Biochemist: A tyrosine sits on a helix near the C-terminus of our target, a phage virion morphogenesis protein from Bacteroidota, in a site rich in nonpolar side chains.

The target sequence is: MSIVVDTRDFIRKCDAISKAYSRMPNEVAAIAVNFSKERFVEQAWLDVTKTKWRPLKRKRKGNRSNTVLVATGRLKRSIRKIYADTNRVIIGTDVPYAEIHNNGGTIKETVTVKQHNVAAYKRKAYSRTRKGRTEKIKAGTVKAHVVQSHQRKMNLTITARTYLAPSYTLTQRCYLHMTVQFIKALK

The starting minibinder is: MPFPGYSLAIDTPLDPGLLDALRDLEEAMERRASAPPRDLARRNRDYERALAEVLRESRRFASREYRRQ

Predicted structure:
């Protein structure tokens, strides 16, 4: 059998395969990190097919769109390899708000409103219904007063913009890469 | 120790058959490198057998993944 007697070619191929094997975990990690970063560039999740995110458009009325845009830029830059070996690869980010942006949800915050002064102001007349009766409330002046320190609950809804989740396309890219590297090593 | 942030684990192990063959090759290389002269012929045969298995498993893996395309 000729393959058995060609010792130099045999050793060369096995050295190439050993080298491909040892570098593969880090290469898969790089593919996965880049795949997640691509989500931010495309503004879309990619599983079997691409699903566009809700747009991240800049708005000039000082709204939350600018804050979300800055937050996603930090998220993209923070994605990195955490761990890689021949059995599994872990990528991720330690940015505190990473999960809520990926999955969406509501943030409940309790903020402390410090003691402050409220100037006097006028309130318009209005009507209200209490216990089935309509009451007319006269216009009046609310006197200047001090609002004591207190806590206020706030809700903020975050739209899901997935960038870090299982993906068929990511899996296929990893397997294709591995296949190409081992085919090259056999040549 | 678990990573405290948000992460994704990718269970993309190398093909189990190829992984086993590569581990066996690494062991055979170590035994060959440390073998006394008396044992070297046997260690060379073990090394060559492990090499052949890696090549066989690599070809099997590549053929399987190519057909899936």
């Amino acid at each position: 059998m000729s393959i058995v007697v060609d010792t130099r070619d045999f050793i060369r191929k096995c050295d190439a395969i050993s080298k491909a094997y040892s570098r593969m975990p880090n290469e898969v990690a790089a593919i996965a990190v880049n795949f997640s970063k691509e989500r931010f560039v495309e503004q879309a999740w990619l599983d079997v097919t691409k699903t566009k995110w809700r747009p991240l458009k800049r708005k000039r009325k000082g709204n939350r769109s600018n804050t979300v845009l800055v937050a996603t830029g930090r998220l993209k830059r923070s994605i990195r390899k955490i761990y890689a070996d021949t059995n599994r690869v872990i990528i991720g980010t330690d940015v505190p708000y990473a999960e809520i942006h990926n999955n969406g949800g509501t943030i409940k915050e309790t903020v402390t409103v410090k003691q402050h002064n409220v100037a006097a102001y006028k309130r318009k007349a209005y009507s209200r219904t209490r216990k089935g009766r309509t009451e007319k409330i006269k216009a009046g002046t609310v006197k200047a007063h001090v609002v004591q320190s207190h806590q206020r609950k706030m809700n903020l809804t975050i739209t899901a913009r997935t960038y870090l989740a299982p993906s068929y396309t990511l899996t296929q890219r990893c397997y294709l890469h591995m296949t190409v590297q081992f085919i090259k090593a056999l040549k | 120790m678990p990573f405290p942030g948000y992460s994704l684990a990718i269970d993309t192990p190398l093909d189990p058959g190829l992984l086993d063959a590569l581990r066996d090759l690494e062991e055979a290389m170590e035994r060959r490198a440390s073998a006394p002269p008396r044992d070297l012929a046997r260690r060379n045969r073990d090394y060559e057998r492990a090499l052949a298995e890696v090549l066989r498993e690599s070809r099997r893996f590549a053929s399987r993944e190519y057909r899936r395309q």

How do they meet?

Structural biologist: Every structure and every effect on binding here is computed, not measured, and reflects how a prediction model judges the interface. That tyrosine is the target's Y175. The binder has a strand and two helices, and the strand's Y6, L8 and I10 pair backbone to backbone with target T93, I91 and V89.

Biochemist: What does the first round's mutation, L14Y, do?

Structural biologist: L14, in a binder loop, rests against target Y21 and F182. Predicted affinity holds level, so the starting design remains our reference, the best so far. The tyrosine hydrogen-bonds to the backbone of target Y21 and reaches M24, T86 and M178 but leaves F182, perhaps an even trade.

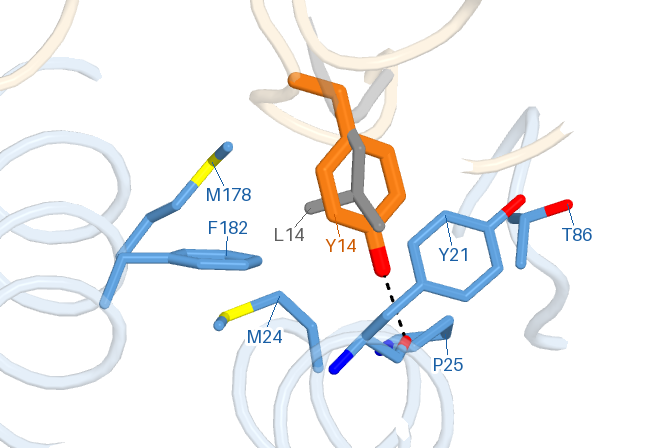
L14Y near target Y21, M24 and F182, with the old side chain gray, the new one orange and target residues blue. Only one of the repeated predictions is pictured each time, with dashes for its possible hydrogen bonds; the discussion ignores those that don't recur across predictions.

Biochemist: And E26R, in the binder's first helix?

Structural biologist: E26 has no consistent partner on the target. The variant is predicted to bind about as well, and the reference stays. Arginine only grazes target F10, probably too lightly to matter.

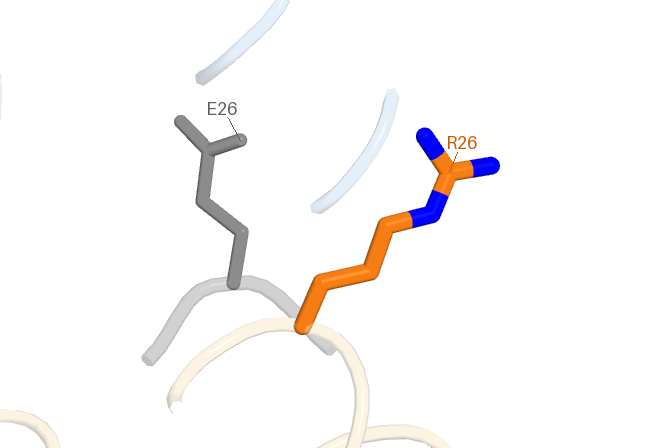
E26R, with the old binder overlaid on the new pose and no target residue close enough to draw.

Biochemist: What about A9G in the strand?

Structural biologist: A9 just brushes target V89 and I90. With glycine the binder is predicted to bind more weakly, so alanine stays. The variant cannot be placed reliably; glycine's flexibility may destabilize the pairing strand.

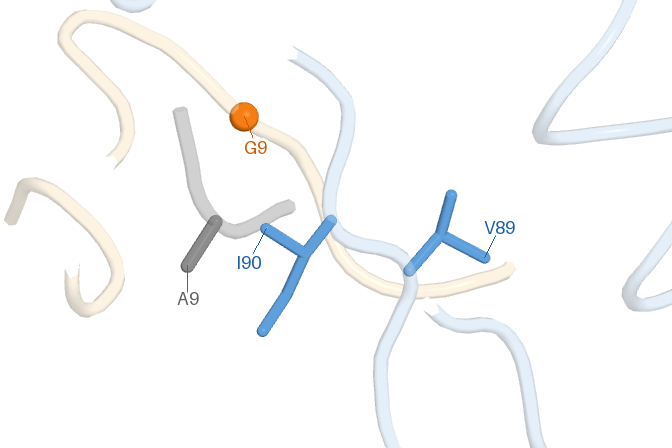
A9G overlaid on the earlier pose, beside target V89 and I90.

Biochemist: How do L8A and E48Q fare together?

Structural biologist: L8 nestles against target L164, A165 and P166, while E48, in the binder's second helix, makes no lasting contact. Predicted affinity falls, and both are discarded. No dependable complex emerges. Losing leucine's nonpolar bulk is the likelier cause, though the mutations aren't separated.

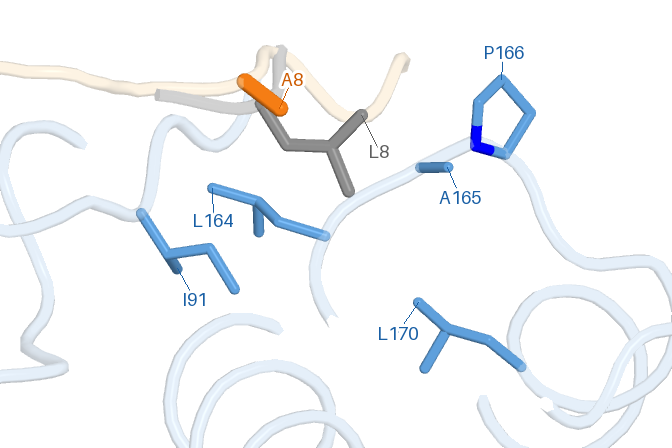
L8A with target I91, L164, A165 and P166.

Biochemist: What happens with A9E and P13R?

Structural biologist: A9 skims target V89 and I90, and the binder's loop residue P13 skims target T86 and N87. This pair is predicted to bind more tightly and becomes the reference. E9 lies against target R88 and I90, forming a salt bridge with R88, and R13 leans on target N87. The charge pairing plausibly helps, but either mutation could contribute.

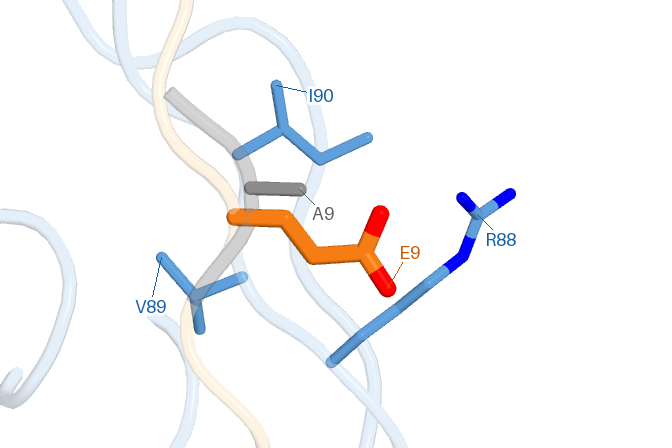
A9E beside target R88, V89 and I90.

Biochemist: Suppose the second helix takes S58I and R59I?

Structural biologist: S58 hydrogen-bonds to target T179 and the Y175 backbone; R59 lightly meets target Y168 and Q172. By the score it's a tie, and neither is kept. The binder shifts, setting I58 against target F182 and I183, while I59 finds no regular partner. New nonpolar contact may offset the lost hydrogen bonds.

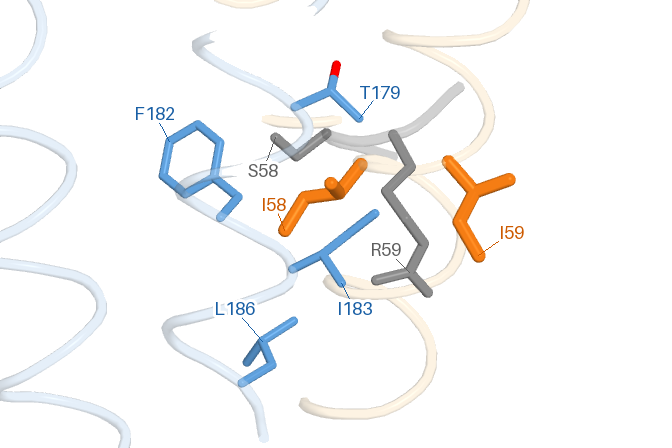
S58I and R59I near target T179, F182 and I183, with the old binder overlaid on the new pose.

Biochemist: What comes of I10K with A62Q?

Structural biologist: The strand's I10 touches target V28 and L170, and A62, on the binder's second helix, meets target T171, Q172 and Y175. The variant is predicted to bind far worse and is dropped. Its placement is uncertain. Lysine may bury a charge among nonpolar groups, glutamine may crowd the target helix, or both.

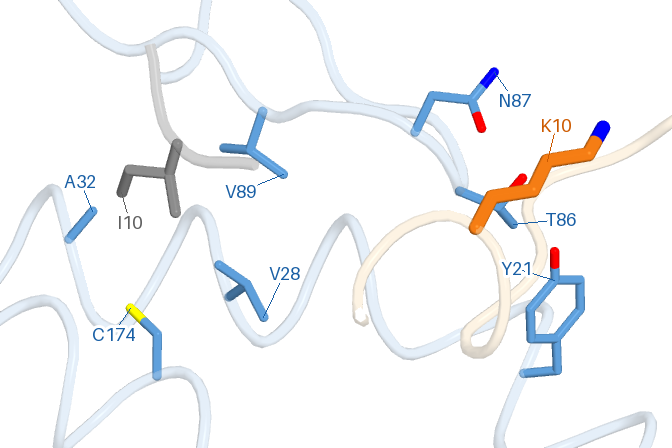
I10K overlaid on the earlier pose, among target V28, A32, V89 and C174.

Biochemist: And E30D with Y47W?

Structural biologist: E30, on the binder's first helix, forms a salt bridge with target K13; Y47, on its second, has no settled contact. Predicted binding is essentially unchanged, so the reference stands. In a shifted pose, W47 meets target F10, while D30 only grazes it and lacks the bridge. Gain and loss may cancel.

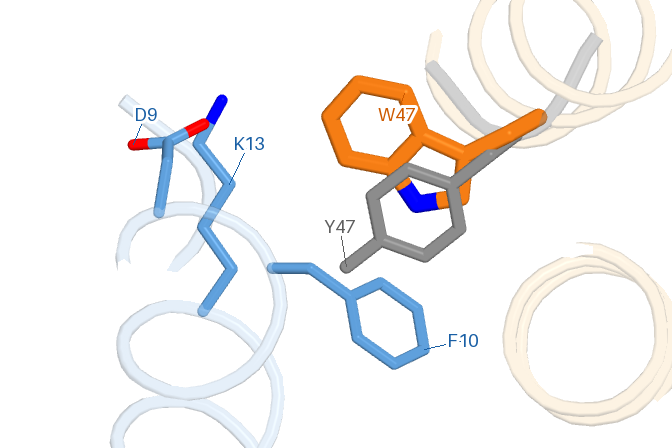
Y47W near target D9, F10 and K13, with the old binder overlaid on the new pose.

Biochemist: Where do T12L and S58D lead?

Structural biologist: The loop residue T12 touches target V28 and V89 and hydrogen-bonds to the target backbone from D85 to R88. S58 bonds to target Y175 and T179. Predicted affinity rises, and both mutations carry forward. L12 trades side-chain hydrogen bonds for broader packing that includes target P25, keeping its backbone pairing with N87. D58 bonds to target T179 and the L176 backbone. Fuller burial or a better-anchored helix could explain the gain.

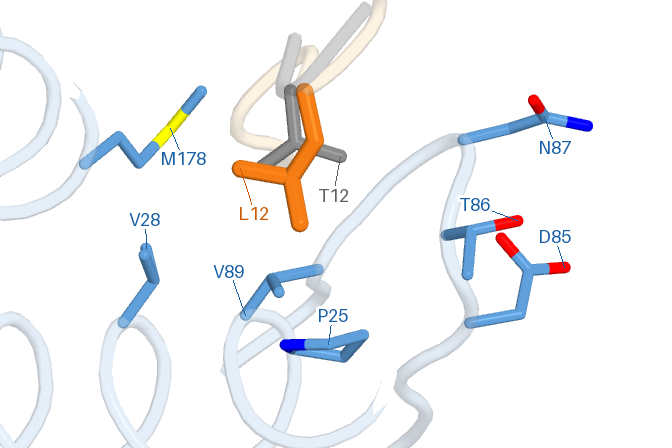
T12L among target P25, V28, N87 and V89.

Biochemist: How about Y6N with D58N?

Structural biologist: Y6 lies across target A98, E99, N102 and L164, hydrogen-bonding to N102 and the L164 backbone, while D58 holds target L176 and T179. This design is far inferior by the score, and the reference stays. N6 keeps the strand pairing but loses tyrosine's side-chain bonds; N58 keeps target T179 but lets go of L176. The binder's helices also lose contacts with target F182 and I183. This round alone can't assign the blame.

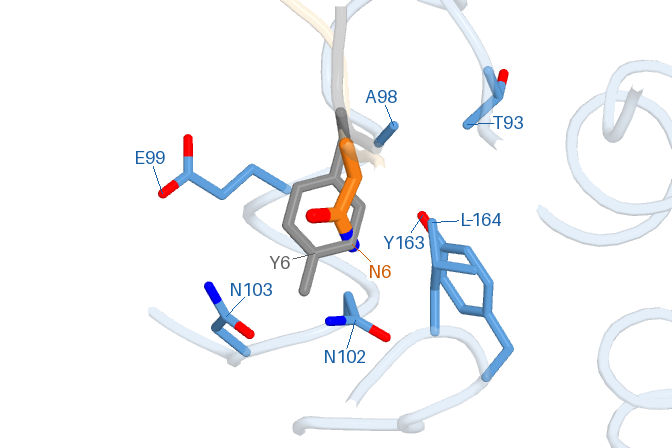
Y6N with target T93, E99, N102 and L164.

Biochemist: What does L55F do alone?

Structural biologist: L55, in the second helix, hardly reaches target L176. The phenylalanine version is predicted to bind better and takes over as the reference. Its ring settles against target L176, T179 and I183, apparently filling space that leucine leaves open.

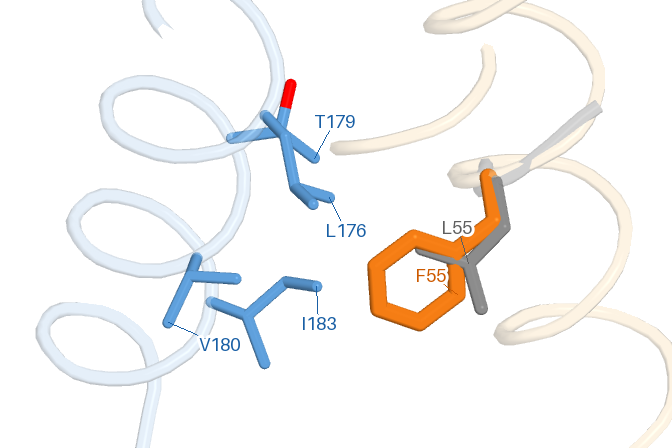
L55F facing target L176, T179, V180 and I183.

Biochemist: And F3Y, in the binder's opening loop?

Structural biologist: F3 sits against target I82, G92, T93 and D94. Predicted affinity hardly moves, so F3 remains. Tyrosine exchanges that packing for a hydrogen bond to the backbone of target D94, seemingly of similar worth.

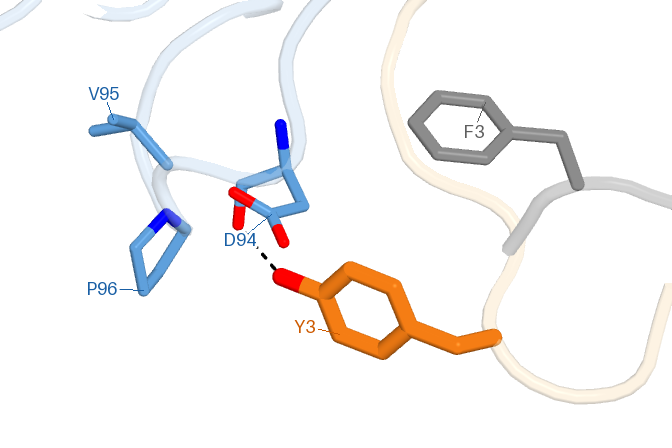
F3Y near target D94, V95 and P96, with the old binder overlaid on the new pose.

Biochemist: What follows from R59M?

Structural biologist: R59 makes only glancing contact with target Q172. The mutant is predicted to bind worse and is set aside. Methionine touches Q172 just as lightly, and binder A62 loses contact with target Y175. The contacts don't really explain this, especially since isoleucine here is tolerated alongside S58I.

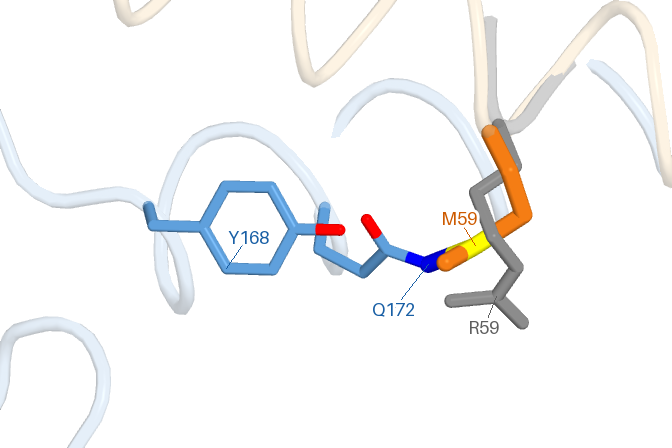
R59M beside target Y168 and Q172.

Biochemist: How about Y6N with E26D?

Structural biologist: Y6 still hydrogen-bonds to target N102 and L164, and E26 now rests on target L186. The combination is predicted to bind more tightly, making it the reference. N6 again loses those bonds but keeps its backbone pairing with target T93. D26 retains target L186 and adds a salt bridge to K13, which may drive the gain. So asparagine is acceptable at position 6 here, which casts suspicion on D58N in the earlier pair, although the backgrounds differ.

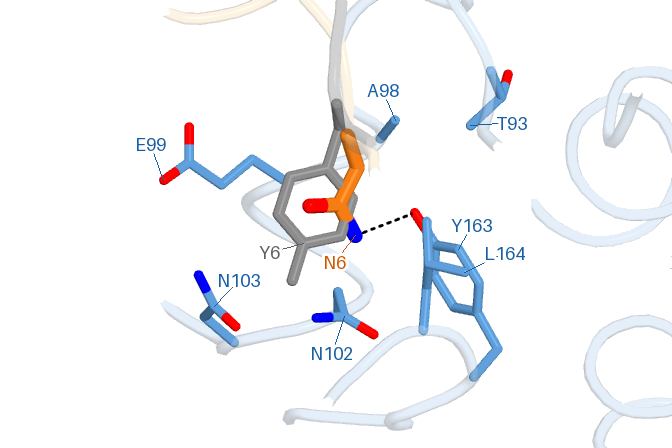
Y6N with target T93, A98, E99, N102 and L164.

Biochemist: What do F61L and E65R do?

Structural biologist: From the binder's second helix, F61 and E65 both press on target Y175. Predicted affinity falls steeply, and neither is adopted. There is no trustworthy pose to inspect. Disrupted packing around that tyrosine is a reasonable guess, but the lost ring and the reversed charge can't be disentangled.

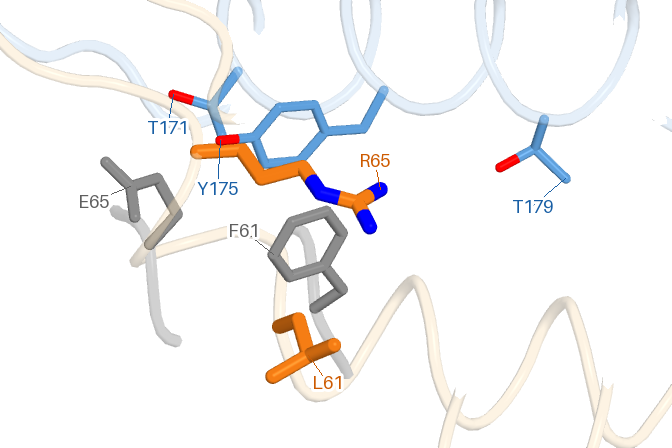
F61L and E65R overlaid on the earlier pose, near target T171, Y175 and T179.

Biochemist: And D11N, in the strand?

Structural biologist: D11 hydrogen-bonds through its backbone to target Y175. The asparagine variant is superior by the score and becomes the reference. That bond persists, and binder L12 actually loses contact with target T86 and M178, so the contacts don't account for the gain. A neutral side chain might cost less to shield from water.

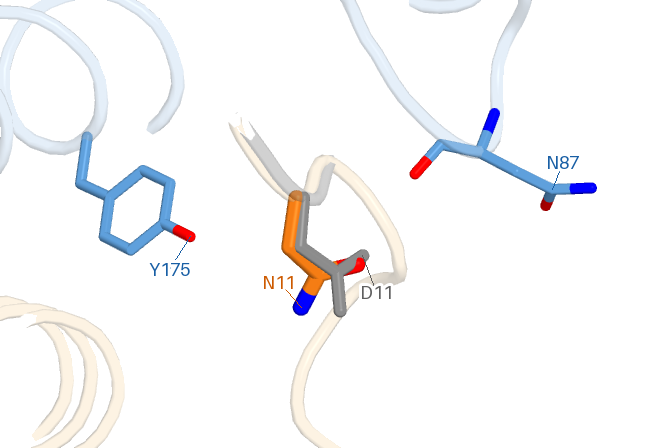
D11N with target N87 and Y175.

Biochemist: What about S7H?

Structural biologist: S7, also in the strand, brushes target I82, I90, I91, G92 and L164. Predicted binding stays about the same, and serine is retained. Histidine sits more firmly on target I82 and I90, but binder L14 and A62 lose contacts elsewhere, possibly evening things out.

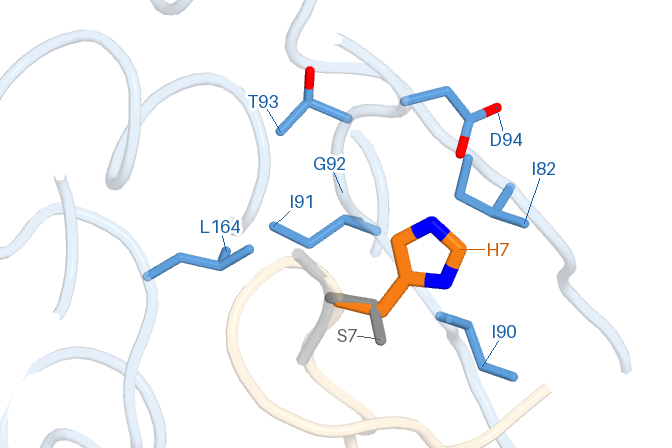
S7H near target I82, I90, G92 and L164.

Biochemist: Which design comes out best overall?

Structural biologist: The one carrying Y6N, A9E, D11N, T12L, P13R, E26D, L55F and S58D. It is predicted to bind far more tightly than the start, with a confidently modelled interface.

Its sequence is: MPFPGNSLEINLRLDPGLLDALRDLDEAMERRASAPPRDLARRNRDYERALAEVFREDRRFASREYRRQ

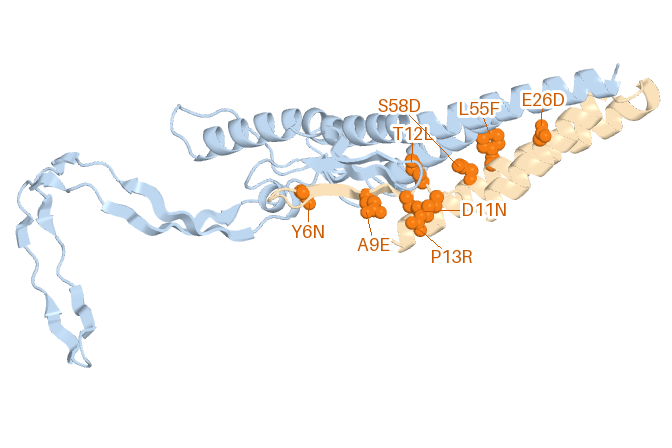
The final complex, with the target pale blue, the binder pale orange and side chains that differ from the start as orange spheres.

Biochemist: So what does this target want from a binder?

Structural biologist: The predictions favor a strand paired with target V89, I91 and T93, with nonpolar side chains at binder positions 8 and 10. Leucine at 12 against target P25 and V28, glutamate at 9 beside target R88, and aspartate at 26 near target K13 all appear in favored designs, though each arrives with a second mutation.

On the binder's second helix, they favor an aromatic ring at 55 against target L176 and I183, aspartate at 58 bonding to target T179, and F61, A62 and E65 kept around target Y175. Phenylalanine at 55 and neutral asparagine at 11 have the cleanest support, since each is tested alone.

They argue against glycine at 9 and methionine at 59. From paired mutations, and so less surely, they also discourage trimming L8, charging position 10, putting asparagine at 58, or disturbing the side chains around target Y175.